Designing a minibinder against YtxJ

The target is the bacillithiol system redox-active protein YtxJ from Flavobacteriales.

Target sequence: MGWFNKSSFNWTNIVSFNNLEDFMKLSYDHKLLLFKHSTRCSISSMAKNRIEVVNQSKIENCFLLDLISYREISDKIESIFQVKHESPQVLIIKDGKCIQHLSHMEINWSNIN

Starting binder sequence: QKLTKKIAEKLMKFMIEYFKENGYDKAYRKALKMLNSGEFYKKYVKDPENFFWFFMYMIFAYDDDDDDDDDEFDKKFDKRYKIIEKIFEEVLQ

The two are predicted to dock like this:
């Protein structure tokens, strides 16, 4: 079936604390996906590509955080949501709360509620 | 939809040949061990999607280098994805 759909998928990058603040505000209107990505890590890159290419997206608003470049933002996210940091990691956020988290090879749309 | 045992074995054999022909020696040896032991059917494959990603992860986990940036990784990913997707389409017909 048409599993390859990568060209139509878009990430919104979180590159500042202002972006994180906007992300938090948006979570009160929509269910959000935050992908914590470790660049140059094959497992993280595979998980990221699996999210991008599978034609089963359940969440329209998907955000990407580069863990190598933005460690301070990652630390703040761990503090805000009280979810132990892992890499790669996906957090599903609604109403300012983490309602689900997945890590490593468990990251795929079929595991997202 | 679950794979039949016959189709899963056919996919595994095609992927073992792919690993051998393309020099993915670590993935090849691991795949042979899993096929011969029967562990393959218990641990990793219940449906076509999980089976497909199992093969994708085998190459990247055992025979790839973590030094690639995202652009280099994406090029390798896209090429391998298309090849493996075509194999699955031919076998599942």
């Amino acid at each position: 079936m048409g599993w390859f759909n990568k060209s139509s998928f878009n990430w919104t990058n979180i590159v500042s604390f202002n972006n994180l603040e906007d992300f938090m505000k948006l979570s009160y209107d929509h269910k959000l996906l935050l992908f914590k990505h470790s660049t140059r890590c094959s497992i993280s890159s595979m998980a990221k590509n699996r999210i991008e290419v599978v034609n089963q997206s359940k969440i329209e608003n998907c955000f990407l955080l580069d863990l190598i470049s933005y460690r301070e933002i990652s630390d703040k996210i761990e503090s805000i949501f009280q979810v132990k940091h892992e890499s790669p990691q996906v957090l599903i956020i609604k109403d300012g709360k983490c309602i689900q988290h997945l890590s490593h090879m468990e990251i795929n749309w079929s595991n997202i509620n | 939809q679950k794979l039949t045992k016959k189709i899963a074995e056919k996919l595994m054999k095609f992927m073992i040949e792919y690993f051998k022909e393309n020099g993915y020696d670590k993935a090849y040896r691991k795949a042979l061990k899993m096929l011969n032991s029967g562990e393959f059917y218990k641990k990793y494959v219940k449906d076509p999607e999980n089976f497909f990603w199992f093969f994708m992860y085998m190459i990247f986990a055992y025979d790839d280098d973590d030094d690639d940036d995202d652009d280099e990784f994406d090029k390798k990913f896209d090429k391998r994805y298309k090849i493996i997707e075509k194999i699955f389409e031919e076998v599942l017909q």

Every structure and binding outcome described here comes from computational prediction, not measurement.

1. Q: True or false: with the swaps E49L, D69N and F73Y, the binder is predicted to outperform its parent, the best design so far.

A: False, it fares far worse, with no reliable placement on the target. Binder Glu49 and Asp69 only graze the target in the parent, but Phe73, on helix 4, rests against target Ser42, Ser45 and Met46. An added hydroxyl may fit poorly there, though any of the swaps could be responsible.

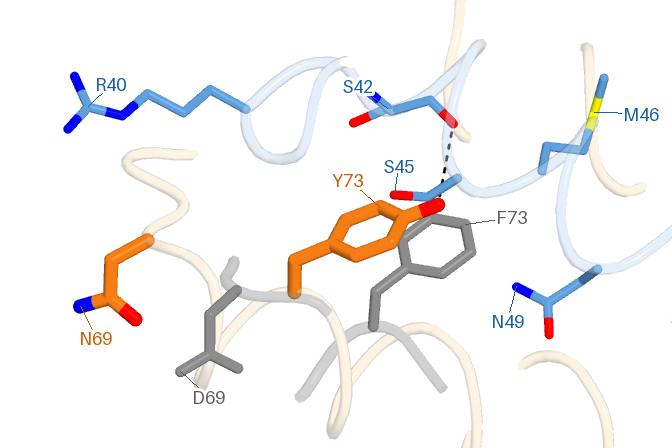
F73Y and D69N near target Arg40, Ser42, Ser45 and Met46, with old side chains gray, new ones orange and target residues blue. Only one of the repeated predictions is pictured each time, with dashes for its possible hydrogen bonds; the text follows the consensus of the predictions, so the two can differ.

2. Q: Assume W53E and F73N are introduced. Is binding predicted to drop?

A: Yes, it is predicted to drop steeply. In the parent, Trp53 on helix 3 lies against target Met46, Arg50 and Val53, and binder Phe73 also covers that methionine. The variant has no dependable bound structure, plausibly because smaller, polar side chains cannot replace two rings on a greasy patch.

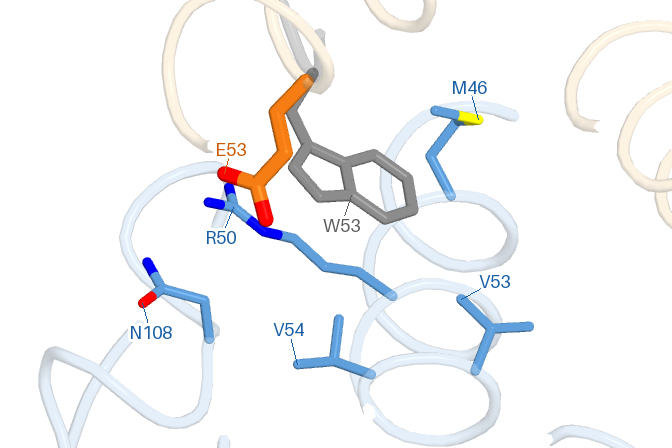
W53E, with the variant overlaid on the parent's pose, near target Met46, Arg50 and Val53.

3. Q: Could W53I, D66Y and Y81F boost predicted binding?

A: No, they are expected to reduce it greatly, and where the binder sits becomes uncertain. They remove the binder's broad Trp53 ring, the Asp66 side chain that hydrogen-bonds to target Ser42, and the hydroxyl of binder Tyr81, which lies on target Phe4 and Val53. This round cannot separate those costs.

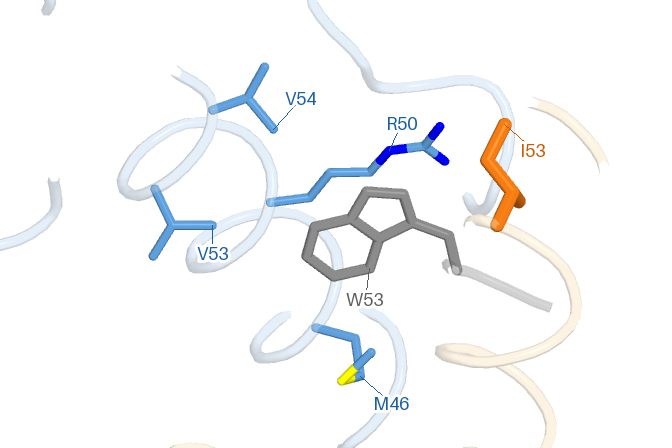
W53I, with the variant superimposed on the parent's pose, beside target Met46, Arg50 and Val53.

4. Q: Do Y57H, F60Y and D69S reduce the binder's computed affinity?

A: Yes, it falls, and no convincing complex emerges. In the parent, Tyr57 touches target Ile43, Met46 and Met105, while binder Phe60 leans on the same Met46. More polar rings may suit these hydrophobic partners less well. Binder Asp69 only brushes target Arg40, so it has little contact to lose.

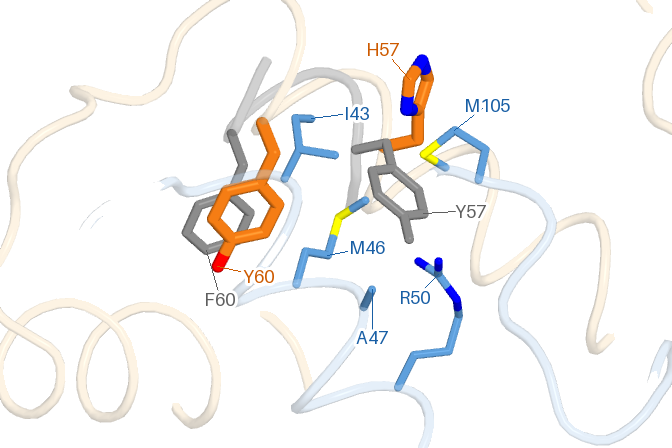
Y57H and F60Y beside target Ile43, Met46 and Met105.

5. Q: Please excuse the basic question, but what do D70E and E89D do to predicted affinity?

A: They raise it, and this variant becomes the parent. Binder Glu70 keeps the aspartate's hydrogen bond to target His37 and now also nestles against that residue, probably thanks to its extra methylene. Binder position 89 has no lasting target contact before or after.

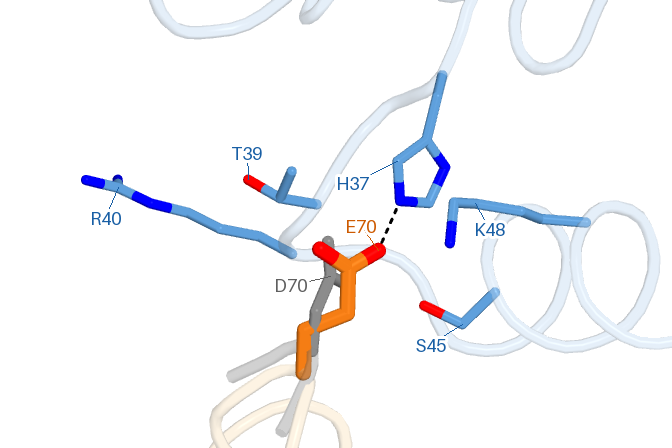
D70E near target His37, Thr39 and Ser45.

6. Q: True or false: a variant with W53F, D68Y and D74N is expected to bind better than the parent.

A: True, and all three swaps carry forward. Binder Asp68 has no stable partner on the target, whereas Tyr68 reaches from its loop to target Arg40, Cys41 and Ser42 and hydrogen-bonds to Ser45. Binder Phe53 keeps target Arg50 but trades Met46 and Val53 for Phe4 and Val54, and binder Asn74 preserves the hydrogen bond to target Asn49.

Nearby, binder Glu49 settles against target Arg50 and Val54, and binder Asn50 hydrogen-bonds to that arginine, while binder Asp66 loses a bond to target Ser42. The tyrosine's new foothold is an appealing explanation, but the credit belongs to the set.

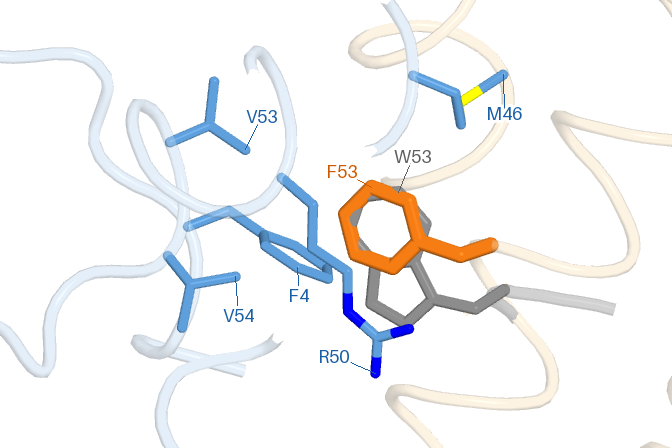
W53F among target Phe4, Met46, Arg50, Val53 and Val54.

7. Q: Suppose F77Y and E85Y are introduced. Is binding predicted to drop?

A: Yes, sharply. Binder Phe77 touches target Met46, Asn49 and Val53, and tyrosine loses the valine. Binder Tyr85 stays on target Phe4 and adds a hydrogen bond to the backbone of target Met1, but binder Glu49 and Phe53 both lose target Val54, and Glu49 no longer lies against target Arg50. A hydroxyl at position 77 may unsettle this hydrophobic region.

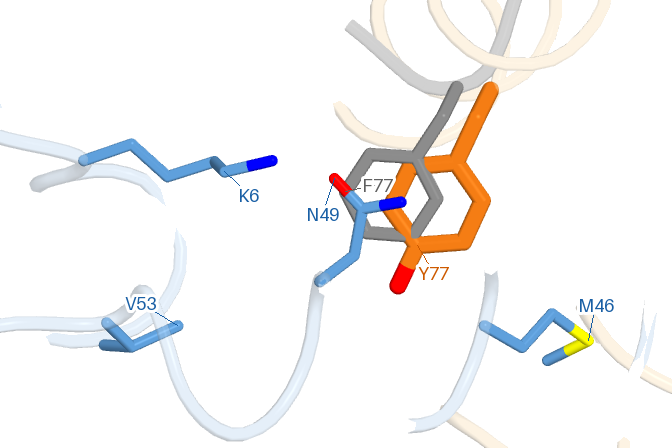
F77Y beside target Met46, Asn49 and Val53.

8. Q: Could Y41Q, P48K and Y68D strengthen modelled binding?

A: No, it is predicted to weaken greatly. Back as aspartate, binder residue 68 merely skims target Thr39 and Arg40, giving up the tyrosine's packing and hydrogen bond. Binder Glu70 also loses target His37 and Thr39, and new contacts elsewhere do not compensate. Binder position 41 stays clear of the target and 48 stays on target Trp3, making the lost Tyr68 ring the likeliest cause.

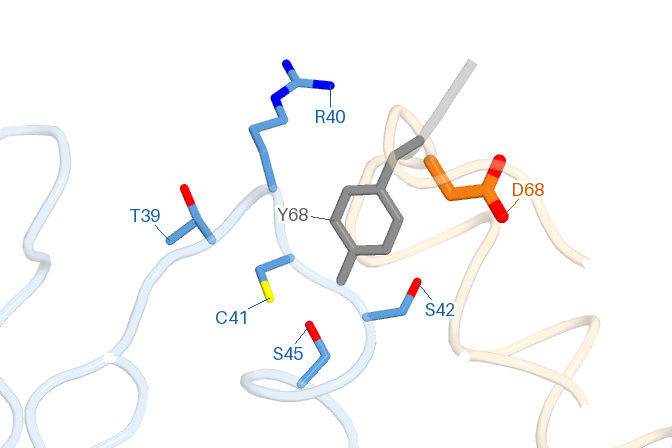
Y68D near target Thr39, Arg40, Cys41, Ser42 and Ser45.

9. Q: Does E70D reduce the binder's predicted affinity?

A: Yes, by a wide margin. Binder Glu70 hydrogen-bonds to target His37 and Ser45 and touches Thr39, while aspartate keeps only the Ser45 bond. Binder Tyr68 also loses its hold on target Arg40, Cys41 and Ser45. Since this lone swap preserves charge, reach seems to be what matters, both for meeting the histidine and for supporting the tyrosine.

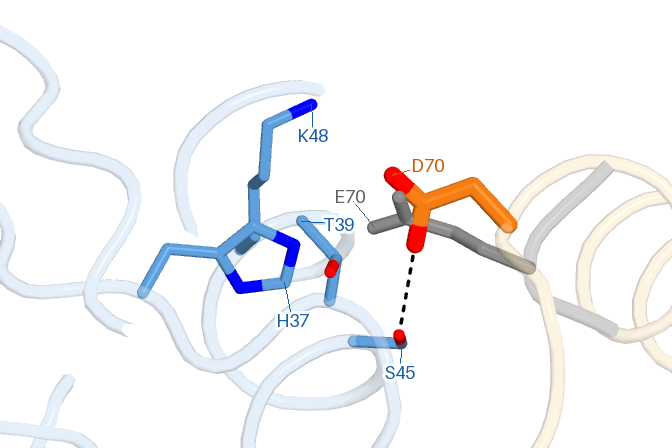
E70D beside target His37, Thr39 and Ser45.

10. Q: What do D89N and L92E do to computed affinity?

A: They reduce it. Binder Leu92, near the end of helix 4, rests on target Met1, and glutamate lets that contact go. Binder Glu85 also slips off target Phe4, while binder residue 89 only grazes the methionine either way. A charged side chain is probably a poor substitute for leucine against this nonpolar partner.

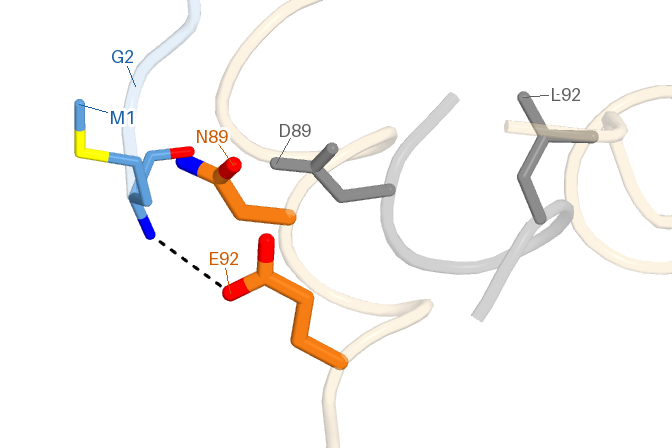
D89N and L92E near target Met1 and Gly2.

11. Q: True or false: the M56T and D64E variant would beat the parent in predicted binding.

A: False, it falls far behind and cannot be placed with confidence. In the parent, Met56 lies against target Met46, while binder Asp64 makes no persistent contact. Threonine is short, polar and less comfortable in a helix, so it may leave a gap over the target's methionine.

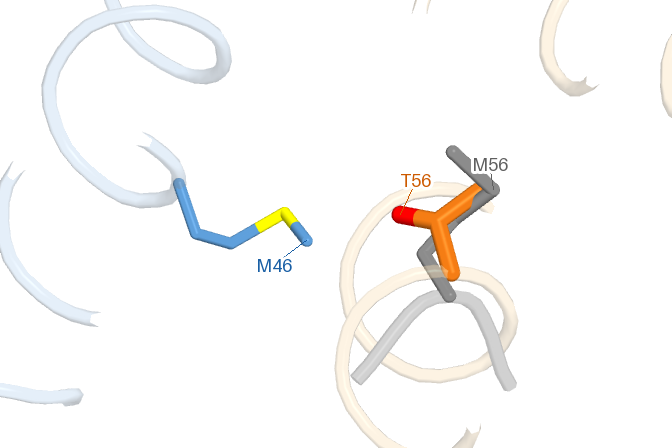
M56T beside target Met46.

12. Q: Assume N50F and D89E are made. Is binding expected to fall?

A: Yes, it is predicted to fall. Binder Asn50 hydrogen-bonds to target Arg50, whereas phenylalanine lacks the amide oxygen and finds no steady partner. Binder Glu89 makes fuller contact with target Met1, and binder Phe88 gains target Trp3, but these additions apparently cannot repay the lost bond.

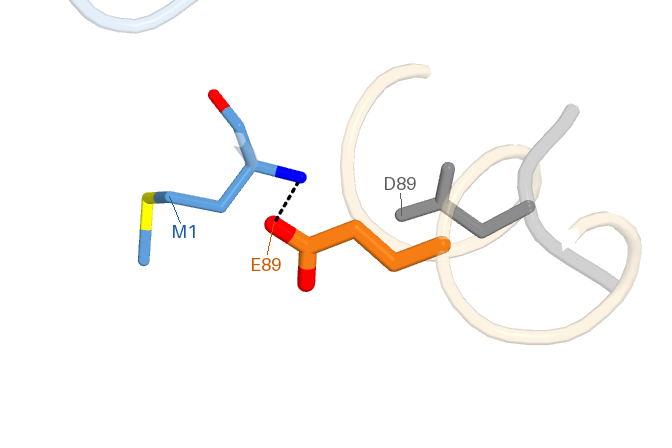
D89E beside target Met1.

13. Q: Could E70A and F88L improve predicted binding?

A: No, they are expected to cut it severely, leaving no trustworthy bound arrangement. Alanine cannot make binder Glu70's hydrogen bonds to target His37 and Ser45. Binder Phe88 hardly reaches target Met1 in the parent, so the missing glutamate is the stronger suspect, in line with round 9.

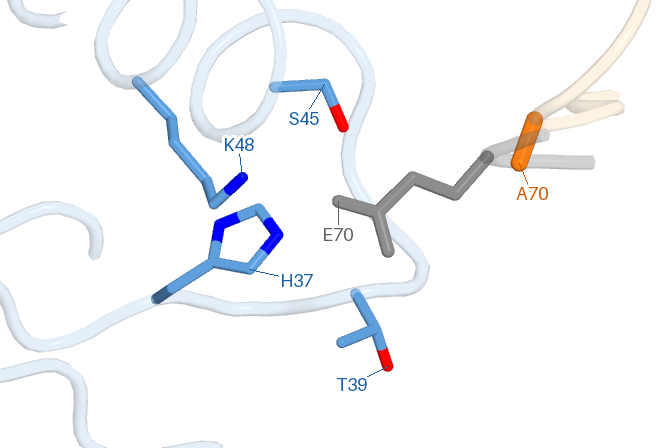
E70A near target His37, Thr39 and Ser45.

14. Q: Does Y81L lower the binder's modelled affinity?

A: No, it raises it, and Leu81 joins the parent. Binder Tyr81 at this stage touches only target Phe4, while leucine meets both Phe4 and Val53. The swap stands alone, so the gain is its own. A compact, wholly nonpolar side chain probably fits better between these hydrophobic residues.

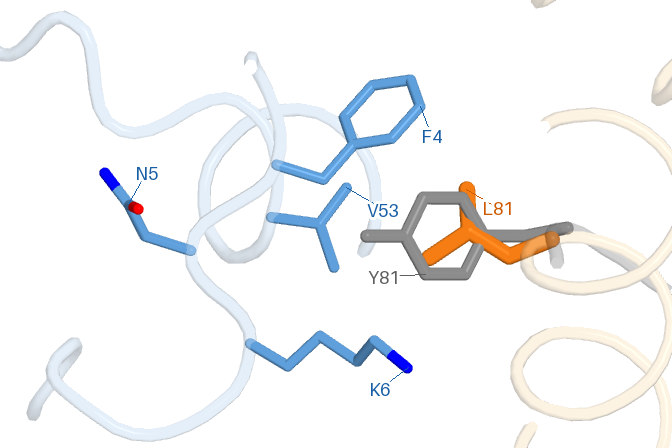
Y81L beside target Phe4 and Val53.

15. Q: Forgive a simple question, but what do F14E, D25Y and L32I do to predicted affinity?

A: They raise it, and all three are kept. Binder position 14 is on helix 1, and 25 and 32 are on helix 2. None holds a contact with the target before or after, so the contacts do not explain this gain.

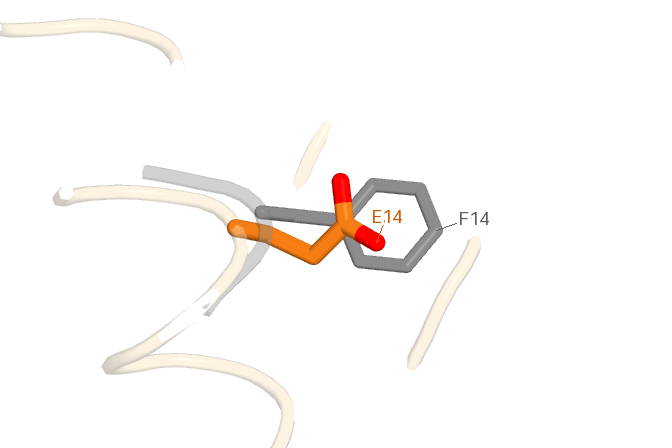
F14E, with no target residue near enough to be drawn.

16. Q: True or false: P48K with F53W is predicted to outperform the parent.

A: False, it underperforms. Binder residue 48 touches target Trp3 either way. Binder Trp53 gains target Met46 and Val53 but drops Val54, and new hydrogen bonds join binder Tyr57 to target Arg50 and binder Glu85 to the backbone of target Trp3. However, target Arg50 loses its salt bridge with binder Glu49 and its hydrogen bond with binder Asn50. The larger ring may disturb that network, or losing proline may alter helix 3.

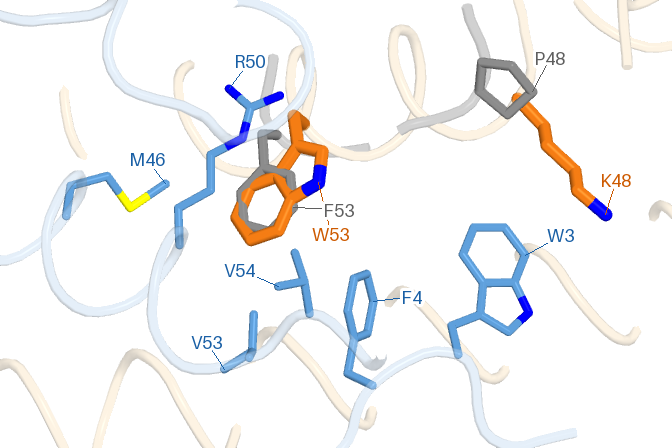
F53W and P48K among target Trp3, Phe4, Met46, Arg50 and Val54.

17. Q: Suppose Q1M, A8L and M56L go in. Is binding predicted to drop?

A: Yes, a drop is predicted. The binder's new Met1 gains a contact with target Trp3, binder position 8 remains uninvolved, and binder Leu56 still touches target Met46. Branched leucine might fit less well than flexible methionine, but the contacts show no clear cause.

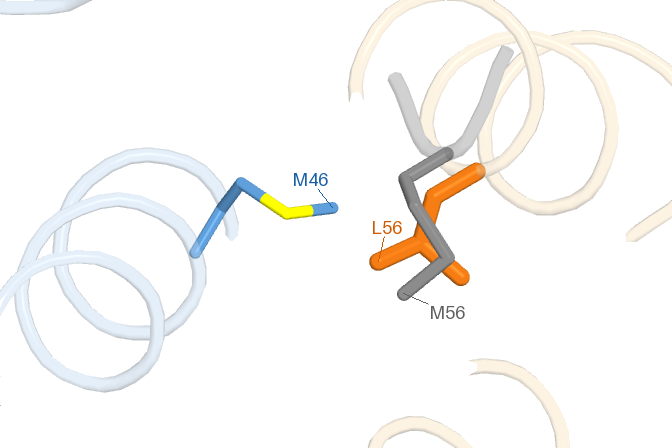
M56L beside target Met46.

18. Q: Could F60M, D78Y and L81W boost computed binding?

A: No, they are predicted to reduce it. Binder Tyr78 gives up the aspartate's salt bridge to target Lys6, instead touching target Asn49 and Val53 and hydrogen-bonding to Glu52. Binder Met60 keeps target Met46, and binder Trp81 keeps target Phe4 and Val53. The lost charge pair may be to blame, as may extra bulk at position 81.

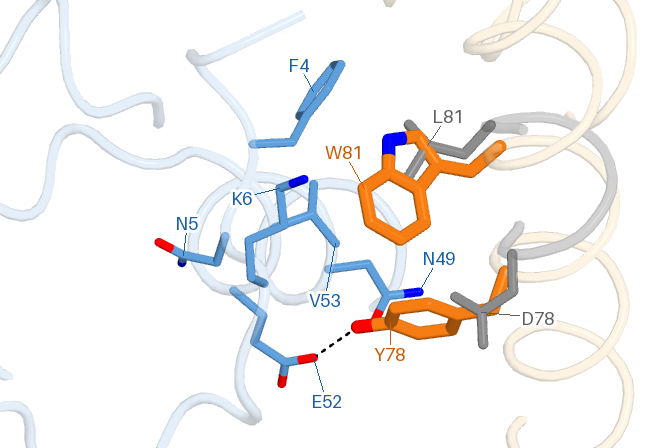
L81W and D78Y near target Phe4, Lys6, Asn49, Glu52 and Val53.

The best design overall comes from round 15 and is predicted to bind far better than the start, with a confidently modelled interface. It carries F14E, D25Y, L32I, W53F, D68Y, D70E, D74N, Y81L and E89D.

Final binder sequence: QKLTKKIAEKLMKEMIEYFKENGYYKAYRKAIKMLNSGEFYKKYVKDPENFFFFFMYMIFAYDDDDDYDEDEFNKKFDKRLKIIEKIFDEVLQ

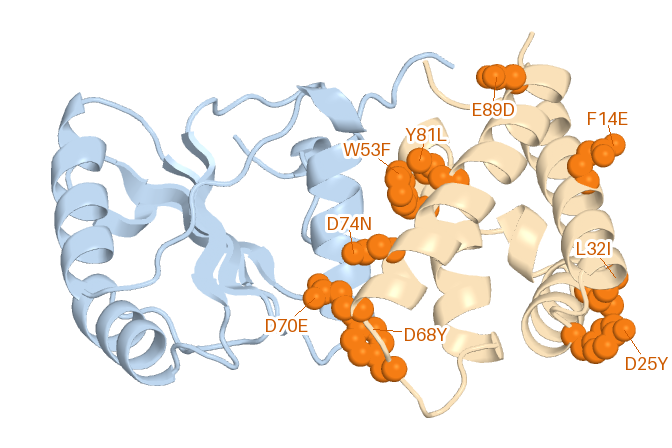
The whole final complex, with the target pale blue, the binder pale orange and side chains that differ from the start as orange spheres.

The predictions favor a hydrophobic center built from binder helices 3 and 4. Binder Met56, Phe60, Phe73 and Phe77 surround target Met46, and binder Tyr57 covers target Met105. Binder Phe52, Phe53 and Leu81 share the patch formed by target Phe4, Val53 and Val54, with leucine preferred to tyrosine at 81. At the target's N-terminus, binder Pro48 meets Trp3 and binder Leu92 meets Met1.

Around that center, they favor polar side chains that reach specific partners. The clearest case is binder Glu70, long enough to bond to target His37, with binder Tyr68 laying its ring along target Arg40 to Ser42. Binder Glu49 and Asn50 hold target Arg50, binder Asn74 bonds to target Asn49, and binder Asp78 pairs with target Lys6.

The predictions argue against shortening binder Glu70. Less firmly, because those swaps come in groups, they disfavor removing the Tyr68 ring, adding polarity around target Met46, and trading the bonds to target Arg50 or Lys6 for bulkier side chains, even when these make new contacts.